# Fitting a Nanobody to a Greasy Pocket with an Acidic Rim

The target is a NIPSNAP domain-containing protein from Actinomycetes, possibly one domain of a longer chain. The binder is a nanobody, a single antibody domain that reaches its target mainly through three loops, CDR1, CDR2 and CDR3. All structures and binding effects here come from computation, not from measurement.

Target sequence: MFYEIRRYRTWPGMRDEWVEYMEGTVIPYMTGHGMAVVASLIDAEDPDGYLTMRRFASEAQHERVYAAVYETDRWKNEIYPMVEKLLDLDAVTVTRAAPTPHSPQP

Starting binder sequence: EVQLVESGGGLVQPGGSLRLSCAASGGTLNAPAIGWFRQAPGKEREFVAAIRWFDGITAYADSVKGRFTISADNSKNTAYLQMNSLKPEDTAVYYCAKSKRKEWVDWGQGTLVTVSS

Computed backbone of the complex, before any changes:
């Protein structure tokens, strides 16, 4: 089991719109295709900062979920163009993390 | 400033395999995409493969589909190109680059791949 921790920055003034889109469209789409999205957070100090966290049971499950979510016409032609409009994609970081043996469960 | 460094090139026989690495130093791979390109002597540089950092979507040149696989390891700031079933026509200097504002920039120095019997 491992997690992906993602930090994004929106373009200035677009974080509210990004959160609305992420929570109203992107997260339901992702969870409907089997992704465990476990956090949707705004940065308390950076007004353009946003964080999200995903959980995966294995590398094989990660591959299956990524194919189901990202290799669709809806992702390629509808969702990703909106992501490009709202996020500064040069400022994305993705961190992979393993839980400790006694990690509280998110 | 992020610098890209390719490695893993070498001499291999037809049908063999190599794995190239493109590592970022001085920071993270903060780019929408990482791409691999190659240039044979006397030819123009050609696209080989790309991976988008955000969603892991990949793209391949037709000449390498099914034989090459691009991947990324976010924890190591590294992209990889697994090259299988290599052919003499795959002989080239392989370069990685990152995208910025839909352009390919920050080209590495290249790593030579030679496929010869």
């Amino acid at each position: 089991m491992f997690y992906e921790i993602r930090r994004y920055r929106t373009w200035p003034g677009m974080r509210d719109e990004w959160v609305e889109y992420m929570e109203g469209t992107v997260i339901p789409y992702m969870t409907g295709h089997g992704m465990a999205v476990v956090a949707s957070l705004i940065d308390a100090e950076d007004p353009d900062g946003y964080l999200t966290m995903r959980r995966f049971a294995s590398e094989a499950q990660h591959e299956r979920v990524y194919a189901a979510v990202y290799e669709t016409d809806r992702w390629k032609n509808e969702i990703y163009p909106m992501v490009e409009k709202l996020l500064d994609l040069d400022a994305v970081t993705v961190t992979r993390a393993a839980p400790t043996p006694h990690s509280p469960q998110p | 400033e992020v610098q890209l460094v390719e490695s893993g090139g070498g001499l291999v026989q037809p049908g063999g395999s190599l794995r190239l690495s493109c590592a970022a130093s001085g920071g993270t791979l903060n780019a929408p995409a990482i791409g691999w390109f190659r240039q044979a002597p006397g030819k123009e540089r050609e696209f080989v493969a790309a991976i988008r950092w955000f969603d892991g979507i990949t793209a391949y040149a037709d000449s390498v589909k099914g034989r090459f696989t691009i991947s990324a390891d976010n924890s190591k700031n590294t992209a990889y190109l697994q090259m299988n079933s290599l052919k003499p026509e795959d002989t080239a200097v392989y370069y990685c680059a990152k995208s910025k504002r839909k352009e390919w920039v920050d080209w590495g120095q290249g790593t030579l791949v030679t496929v010869s019997s």

Numbering is sequential along each chain. The site poses a mixed chemical problem. The target offers aromatic and greasy side chains, among them Y8, Y70, W75, Y80, V83 and L89, close to acidic ones, E84, D88 and D90. Basic R6 and K76 lie nearby, and the stretch from L89 to V94 also exposes backbone polar groups. A binder must fill the greasy part without leaving charges poorly matched. At each step, replacements are made on the baseline, the best design so far, and are kept only if the prediction improves.

## F54->S

Problem: F54 sits in the binder's CDR2. What happens when serine, small and polar, takes the place of this large aromatic side chain?

Solution: The design is much less likely to bind, by the model, and the baseline stays. F54 packs against the target's Y8, W75, Y80, V83, L87, L89 and V92, while its backbone hydrogen-bonds to R6. With S54 the modelled placement is no longer reliable. Serine is probably too small and polar to fill this greasy pocket.

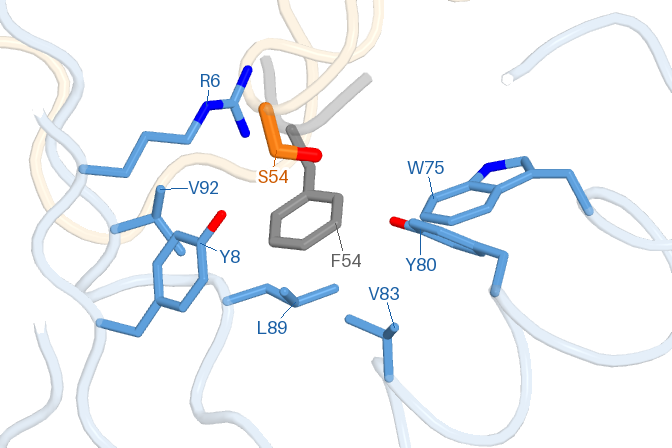
F54->S laid onto the earlier design's pose, with the old side chain gray, the new one orange and target residues including Y8, W75, Y80 and L89 blue. Dashes in these pictures mark polar contacts in a single prediction; some don't hold up in repeat predictions, and the text doesn't count them.

## N30->H and R52->F

Problem: N30 is in CDR1 and R52 in CDR2. Can two aromatic rings replace a small polar side chain and a long charged one?

Solution: A large predicted loss follows, so the baseline is kept. N30 only grazes the target's V92, whereas R52 lies against Y80. Neither new contact can be read with confidence. The more engaged R52 is the likelier source of trouble, but the pair does not separate the two effects.

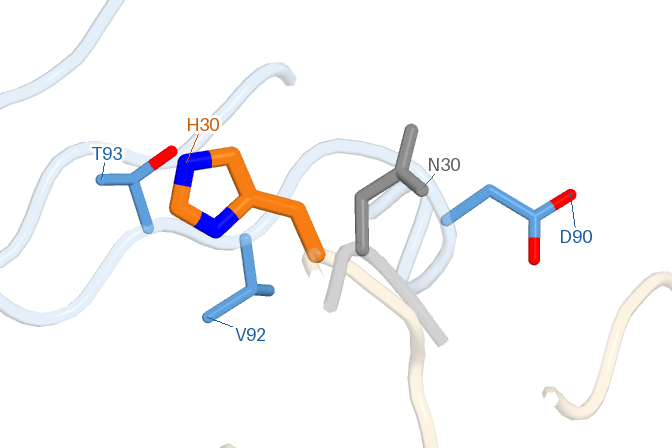
N30->H beside target residues D90, V92 and T93.

## A31->I and D55->A

Problem: A31, in CDR1, gains bulk, while D55, in CDR2, loses its acidic group. Does the interface tolerate both?

Solution: The pair is computed to be strongly unfavorable and is not carried forward. A31 has no lasting contact in this baseline, but D55 packs on the target's Y70 and W75 and hydrogen-bonds to W75. Alanine's side chain cannot make that hydrogen bond, a plausible reason for the loss, though A31->I may contribute.

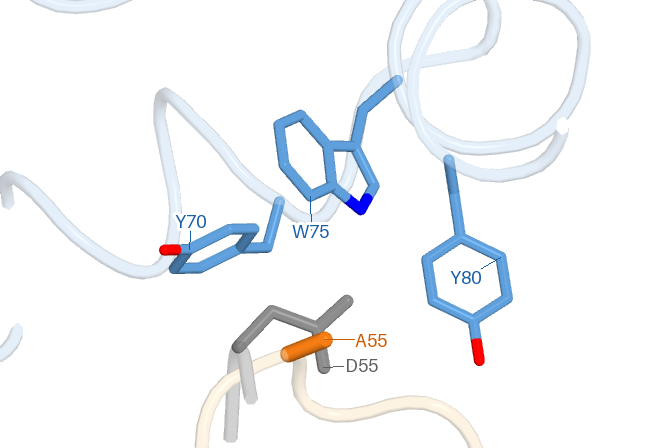
D55->A beside target residues Y70, W75 and Y80.

## P32->V and R52->W

Problem: In CDR1, the ring of P32 gives way to branched valine; in CDR2, R52 becomes a broad tryptophan. Can greasy surface stand in for the arginine?

Solution: Predicted binding is sharply reduced, and the baseline remains. P32 packs on the target's L89 and D90, and R52 on Y80. The model offers no dependable arrangement for either newcomer, so the contacts cannot divide the blame.

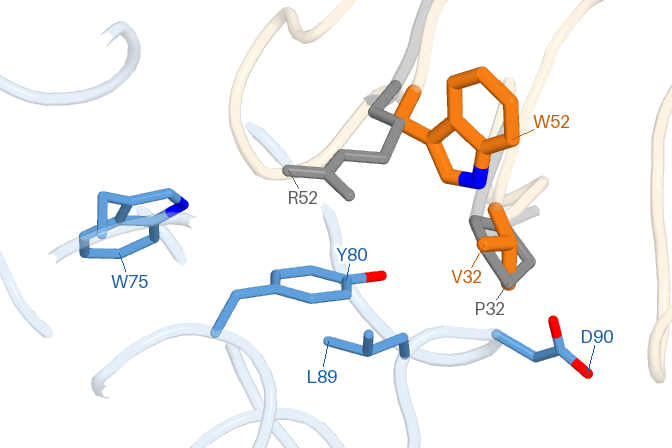
P32->V and R52->W beside target residues W75, Y80, L89 and D90.

## N30->R and S99->G

Problem: N30 in CDR1 becomes a long, positive arginine, and S99 in CDR3 loses its side chain. Does extra reach at one loop matter alongside trimming at another?

Solution: Predicted binding is essentially unchanged, so the baseline stays. R30 now packs on the target's T93, where N30 merely brushed V92. G99 gives up a faint contact with D90. Both positions seem to lie at the margin of the interface, which would fit so small an effect.

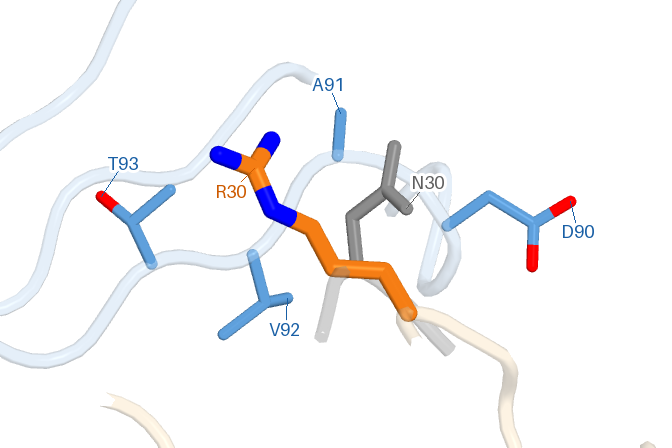
N30->R beside target residues D90, A91, V92 and T93.

## R52->W

Problem: Here the CDR2 replacement R52->W is made alone. How does the binder fare with tryptophan while P32 is left in place?

Solution: It is less likely to bind, by the model, and the baseline is retained. R52 packs on the target's Y80; the position of W52 is uncertain. Broad, rigid tryptophan may fit less well than slender, flexible arginine. The loss is smaller than when P32->V came along, so that change appears to add harm in this setting.

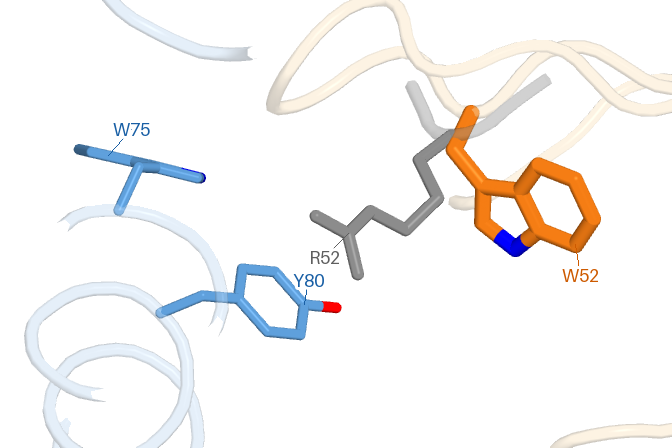
R52->W beside target residues W75 and Y80.

## F54->N and I57->V

Problem: Both positions are in CDR2. F54 becomes polar asparagine, and I57 is shortened to valine, which is still greasy. Can the loop keep its hold?

Solution: The pair is predicted to be highly deleterious, and neither replacement is kept. F54 fills the greasy pocket around the target's Y8, Y80 and L89, while I57 packs on Y70 and E71. The model loses a trustworthy placement for both. Polar N54 is the likelier culprit, in line with F54->S, but I57->V is not tested separately.

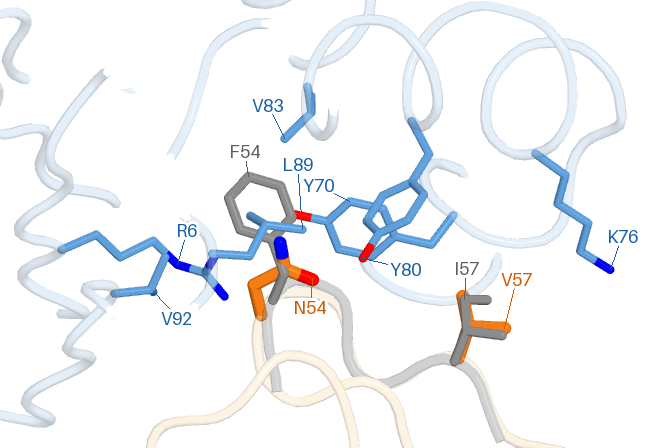
F54->N and I57->V laid onto the earlier design's pose, near target residues Y70, Y80, V83 and L89.

## W53->F and F54->W

Problem: These CDR2 neighbors both stay aromatic, but the larger ring system moves from position 53 to position 54. Is aromatic character enough?

Solution: The model forecasts a large loss, and the baseline holds. W53 scarcely meets the target's R6, whereas F54 is deeply engaged with the greasy pocket. No reliable contacts replace these. Tryptophan may simply be too big at position 54, though the shared step leaves that unproven.

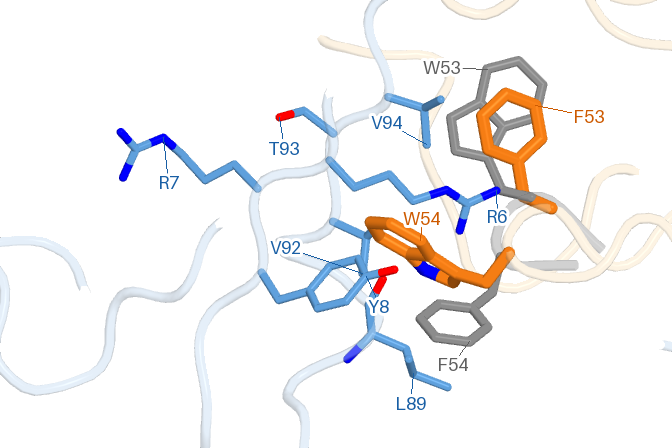
W53->F and F54->W laid onto the earlier design's pose, near target residues R6, Y8, L89 and V92.

## W53->R

Problem: W53, in CDR2, gives up its large aromatic surface for a long, flexible, positively charged chain. What does arginine do here?

Solution: Predicted binding is improved, and R53 joins the baseline. W53 made only slight contact with the target's R6. The side chain of R53 hydrogen-bonds to the backbone of L89 and V92 and packs on V92. Arginine's length and polarity plausibly suit this exposed backbone better than tryptophan does.

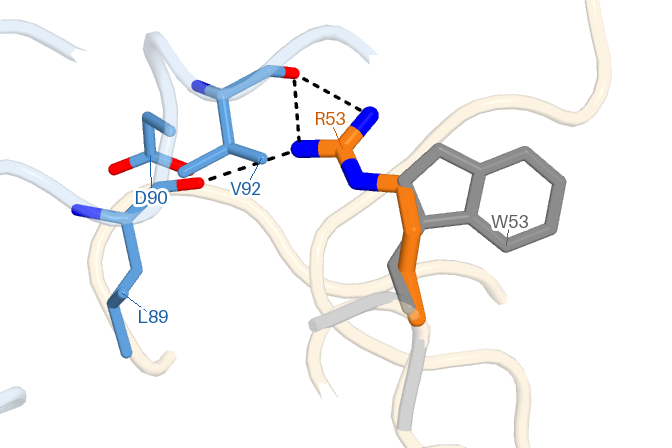
W53->R beside target residues L89, D90 and V92.

## R53->Y and I57->Y

Problem: Two tyrosines enter CDR2, one for the newly adopted R53 and one for greasy I57. Can a ring with a hydroxyl group serve at both places?

Solution: The pair is computed to be unfavorable, so R53 and I57 stay. Y53 packs on the target's V92 and V94 and hydrogen-bonds to the backbone of V94, but the bonds to L89 and V92 disappear. I57 packs on Y70; Y57 only skims K76. The lost greasy contact at position 57 may matter, but the two effects are not separated.

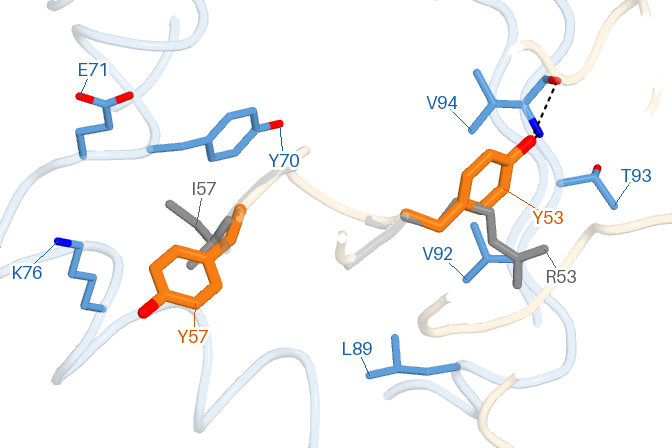
R53->Y and I57->Y beside target residues Y70, K76, V92 and V94.

## R52->G and F54->I

Problem: In CDR2, R52 loses its whole side chain, while F54 becomes isoleucine, greasy but not aromatic. Does the loop still grip?

Solution: Much weaker binding is predicted, and the baseline is unchanged. R52 packs on the target's Y80, and F54 fills the pocket beside it. Neither G52 nor I54 receives a dependable placement. Glycine has no side chain with which to cover Y80, one likely cost; I54 cannot be judged from this pair.

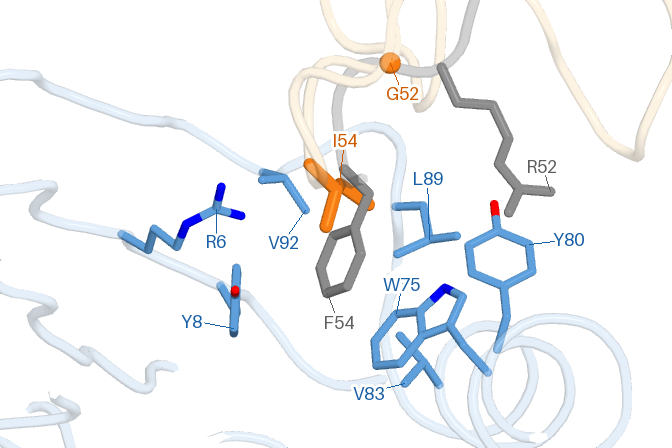
R52->G and F54->I beside target residues Y8, W75, Y80 and L89.

## F54->W and R101->Y

Problem: F54 in CDR2 grows into tryptophan, and R101 in CDR3 trades its positive charge for a tyrosine ring. Can the binder absorb both?

Solution: The answer is a large predicted loss, leaving the baseline as it was. F54 occupies the greasy pocket, and the backbone of R101 hydrogen-bonds to the target's D90. The model is unsure where either new residue goes. F54->W has now failed with two different partners, which fits the idea that it is too large, without isolating it.

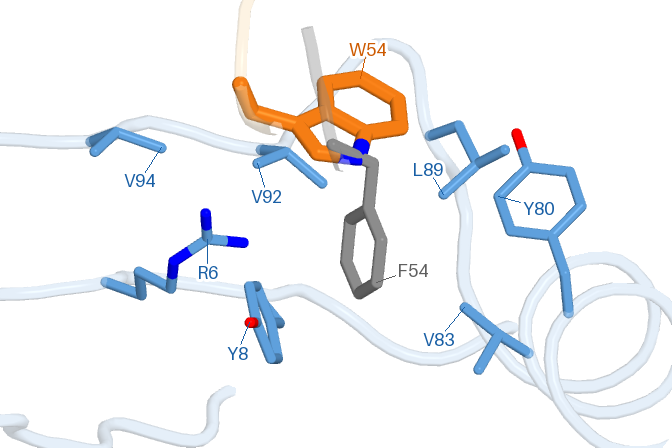
F54->W laid onto the earlier design's pose, near target residues R6, Y8, Y80 and L89.

## P32->V and R53->T

Problem: CDR1 receives valine for P32, and CDR2 receives short, uncharged threonine for R53. Is a small polar group sufficient at position 53?

Solution: This design is less likely to bind, by the model, and is set aside. V32 packs on the target's L89 and D90, so contact there survives. T53 barely reaches R6, and the hydrogen bonds from R53 to the backbone of L89 and V92 are gone. Threonine is probably too short to replace them.

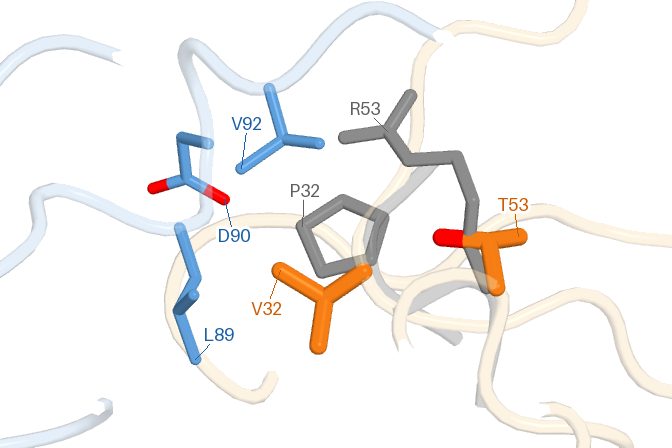
P32->V and R53->T beside target residues L89, D90 and V92.

## P32->A and K100->R

Problem: P32, in CDR1, becomes small, ring-free alanine. K100, in CDR3, becomes arginine and keeps its positive charge. How does the rim respond?

Solution: The pair is predicted to be beneficial, and both replacements enter the baseline. The backbones of A31 and A32 now hydrogen-bond to the target's D90, A32 packs on L89, and N74 gains contact with V94. R53 loses its bond to L89's backbone and its packing on V92. R100 touches D90 as lightly as K100 did. Small alanine may let CDR1 settle closer, but the gain belongs to the pair.

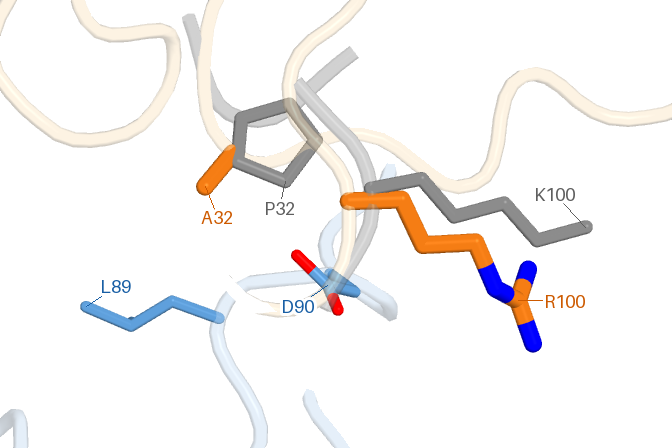
P32->A and K100->R beside target residues L89 and D90.

## A31->I and R101->S

Problem: A31 in CDR1 becomes bulky isoleucine, and R101 in CDR3 becomes short, neutral serine. Does the contact with the acidic rim survive?

Solution: Predicted binding is reduced, and the baseline stands. The backbone hydrogen bonds from A31, A32 and R101 to the target's D90 all vanish, as does N74's packing on V94. I31 has no stable contact, and S101 only grazes D90. Bulk at position 31 may push CDR1 away, but the loss is shared with R101->S.

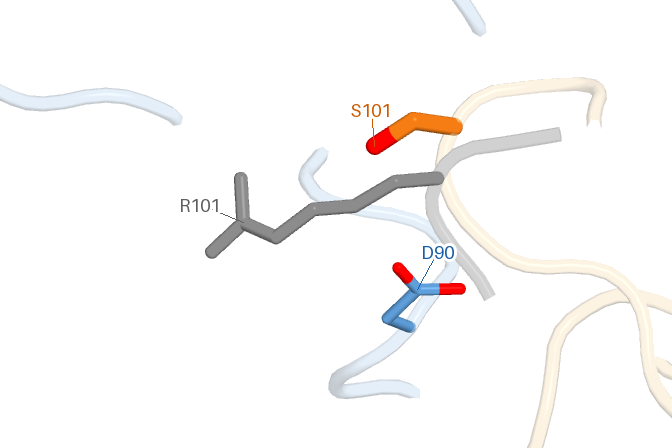
R101->S beside target residue D90.

## I57->R and K102->R

Problem: I57, in CDR2, turns from greasy to positive, while K102, in CDR3, keeps its charge as arginine. Is more positive charge useful in both places?

Solution: The model computes an unfavorable effect, so neither replacement is kept. R102 forms a salt bridge with the target's E84, a contact K102 barely makes. R57, however, leaves Y70 and lies against positively charged K76. That repulsion may outweigh the new salt bridge.

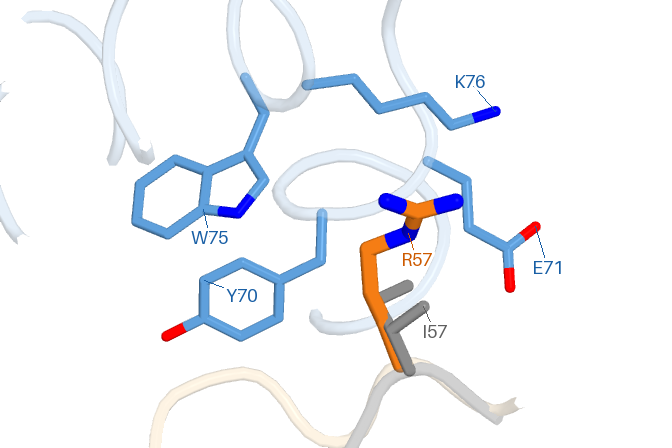
I57->R beside target residues Y70, E71, W75 and K76.

## F54->L and S99->E

Problem: In CDR2, F54 becomes leucine, smaller and not aromatic but still greasy. In CDR3, S99 becomes acidic glutamate. What does this mix of changes do?

Solution: There is a predicted gain, and both replacements are carried forward. L54 keeps its backbone bond to the target's R6 and packs on Y8, Y80 and L89, though it touches fewer residues than F54. E99 still only brushes D90, while R101 now packs on D90. Leucine evidently remains greasy enough for the pocket, but the contacts do not fully explain the gain or divide it between the two.

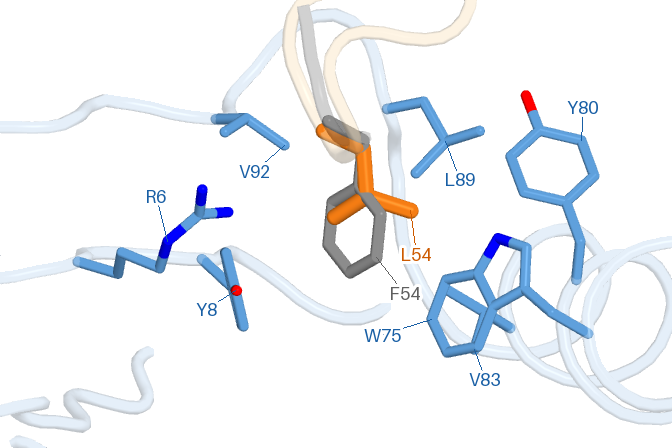
F54->L beside target residues R6, Y8, Y80 and L89.

## D55->V

Problem: D55, in CDR2, exchanges its acidic group for a greasy, branched side chain. Can valine do the work of aspartate beside the target's aromatic residues?

Solution: The replacement is predicted to be severely deleterious, and D55 remains. It packs on the target's Y70 and W75 and hydrogen-bonds to W75. The model finds no credible placement for V55, whose side chain cannot hydrogen-bond. Because this change is made alone, the loss belongs to it.

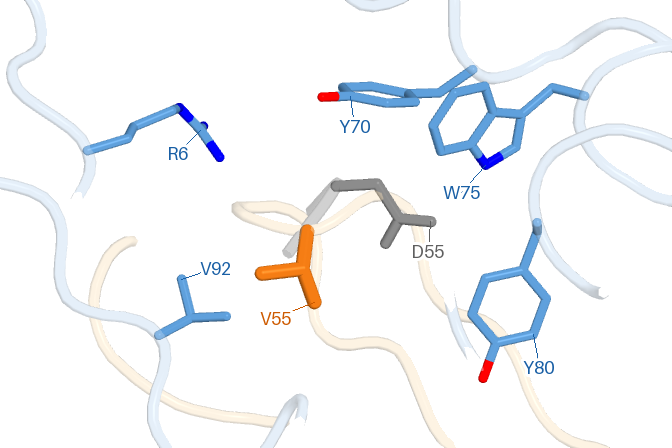
D55->V beside target residues Y70, W75 and Y80.

## The resulting design

The overall best is the baseline carrying P32->A, W53->R, F54->L, S99->E and K100->R. By the model, it is far more likely to bind than the starting design.

Final binder sequence: EVQLVESGGGLVQPGGSLRLSCAASGGTLNAAAIGWFRQAPGKEREFVAAIRRLDGITAYADSVKGRFTISADNSKNTAYLQMNSLKPEDTAVYYCAKERRKEWVDWGQGTLVTVSS

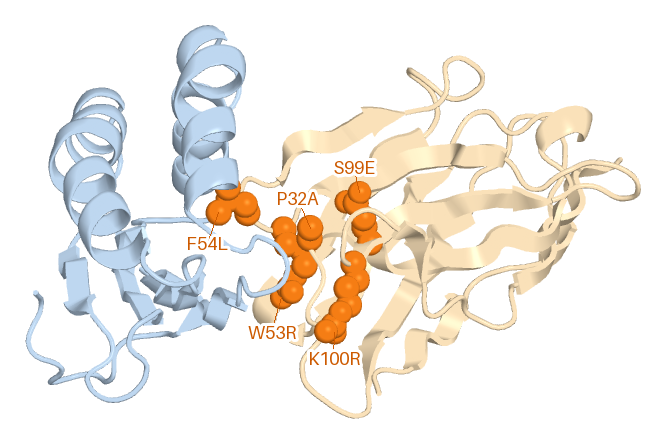
The whole final complex, with the target pale blue, the binder pale orange and the side chains that differ from the start shown as orange spheres.

## What this target wants from a binder

The predictions favor a CDR2 loop that carries much of the interface. Position 54 needs a greasy side chain of moderate size for the pocket around Y8, Y80 and L89: leucine and phenylalanine serve, serine fails alone, and asparagine and tryptophan fail in company. Position 55 should stay aspartate for W75. At position 53, arginine suits the exposed backbone near V92. Arginine is also the best residue tried at 52, against Y80; tryptophan alone is worse there. Isoleucine at 57 covers Y70, and positive charge near K76 is best avoided, although no change at 57 is tested alone.

In CDR1, small alanines at 31 and 32 appear to suit L89 and D90, with the doubt that every change there came with another. In CDR3, the predictions favor basic residues facing the acidic rim: R100 packs on D90, R101 forms salt bridges with D88 and D90, and K102 pairs with E84. Positions 30 and 99 look more forgiving. One new salt bridge does not guarantee a predicted gain if greasy contact is lost elsewhere. Whether any of these designs really binds remains unknown.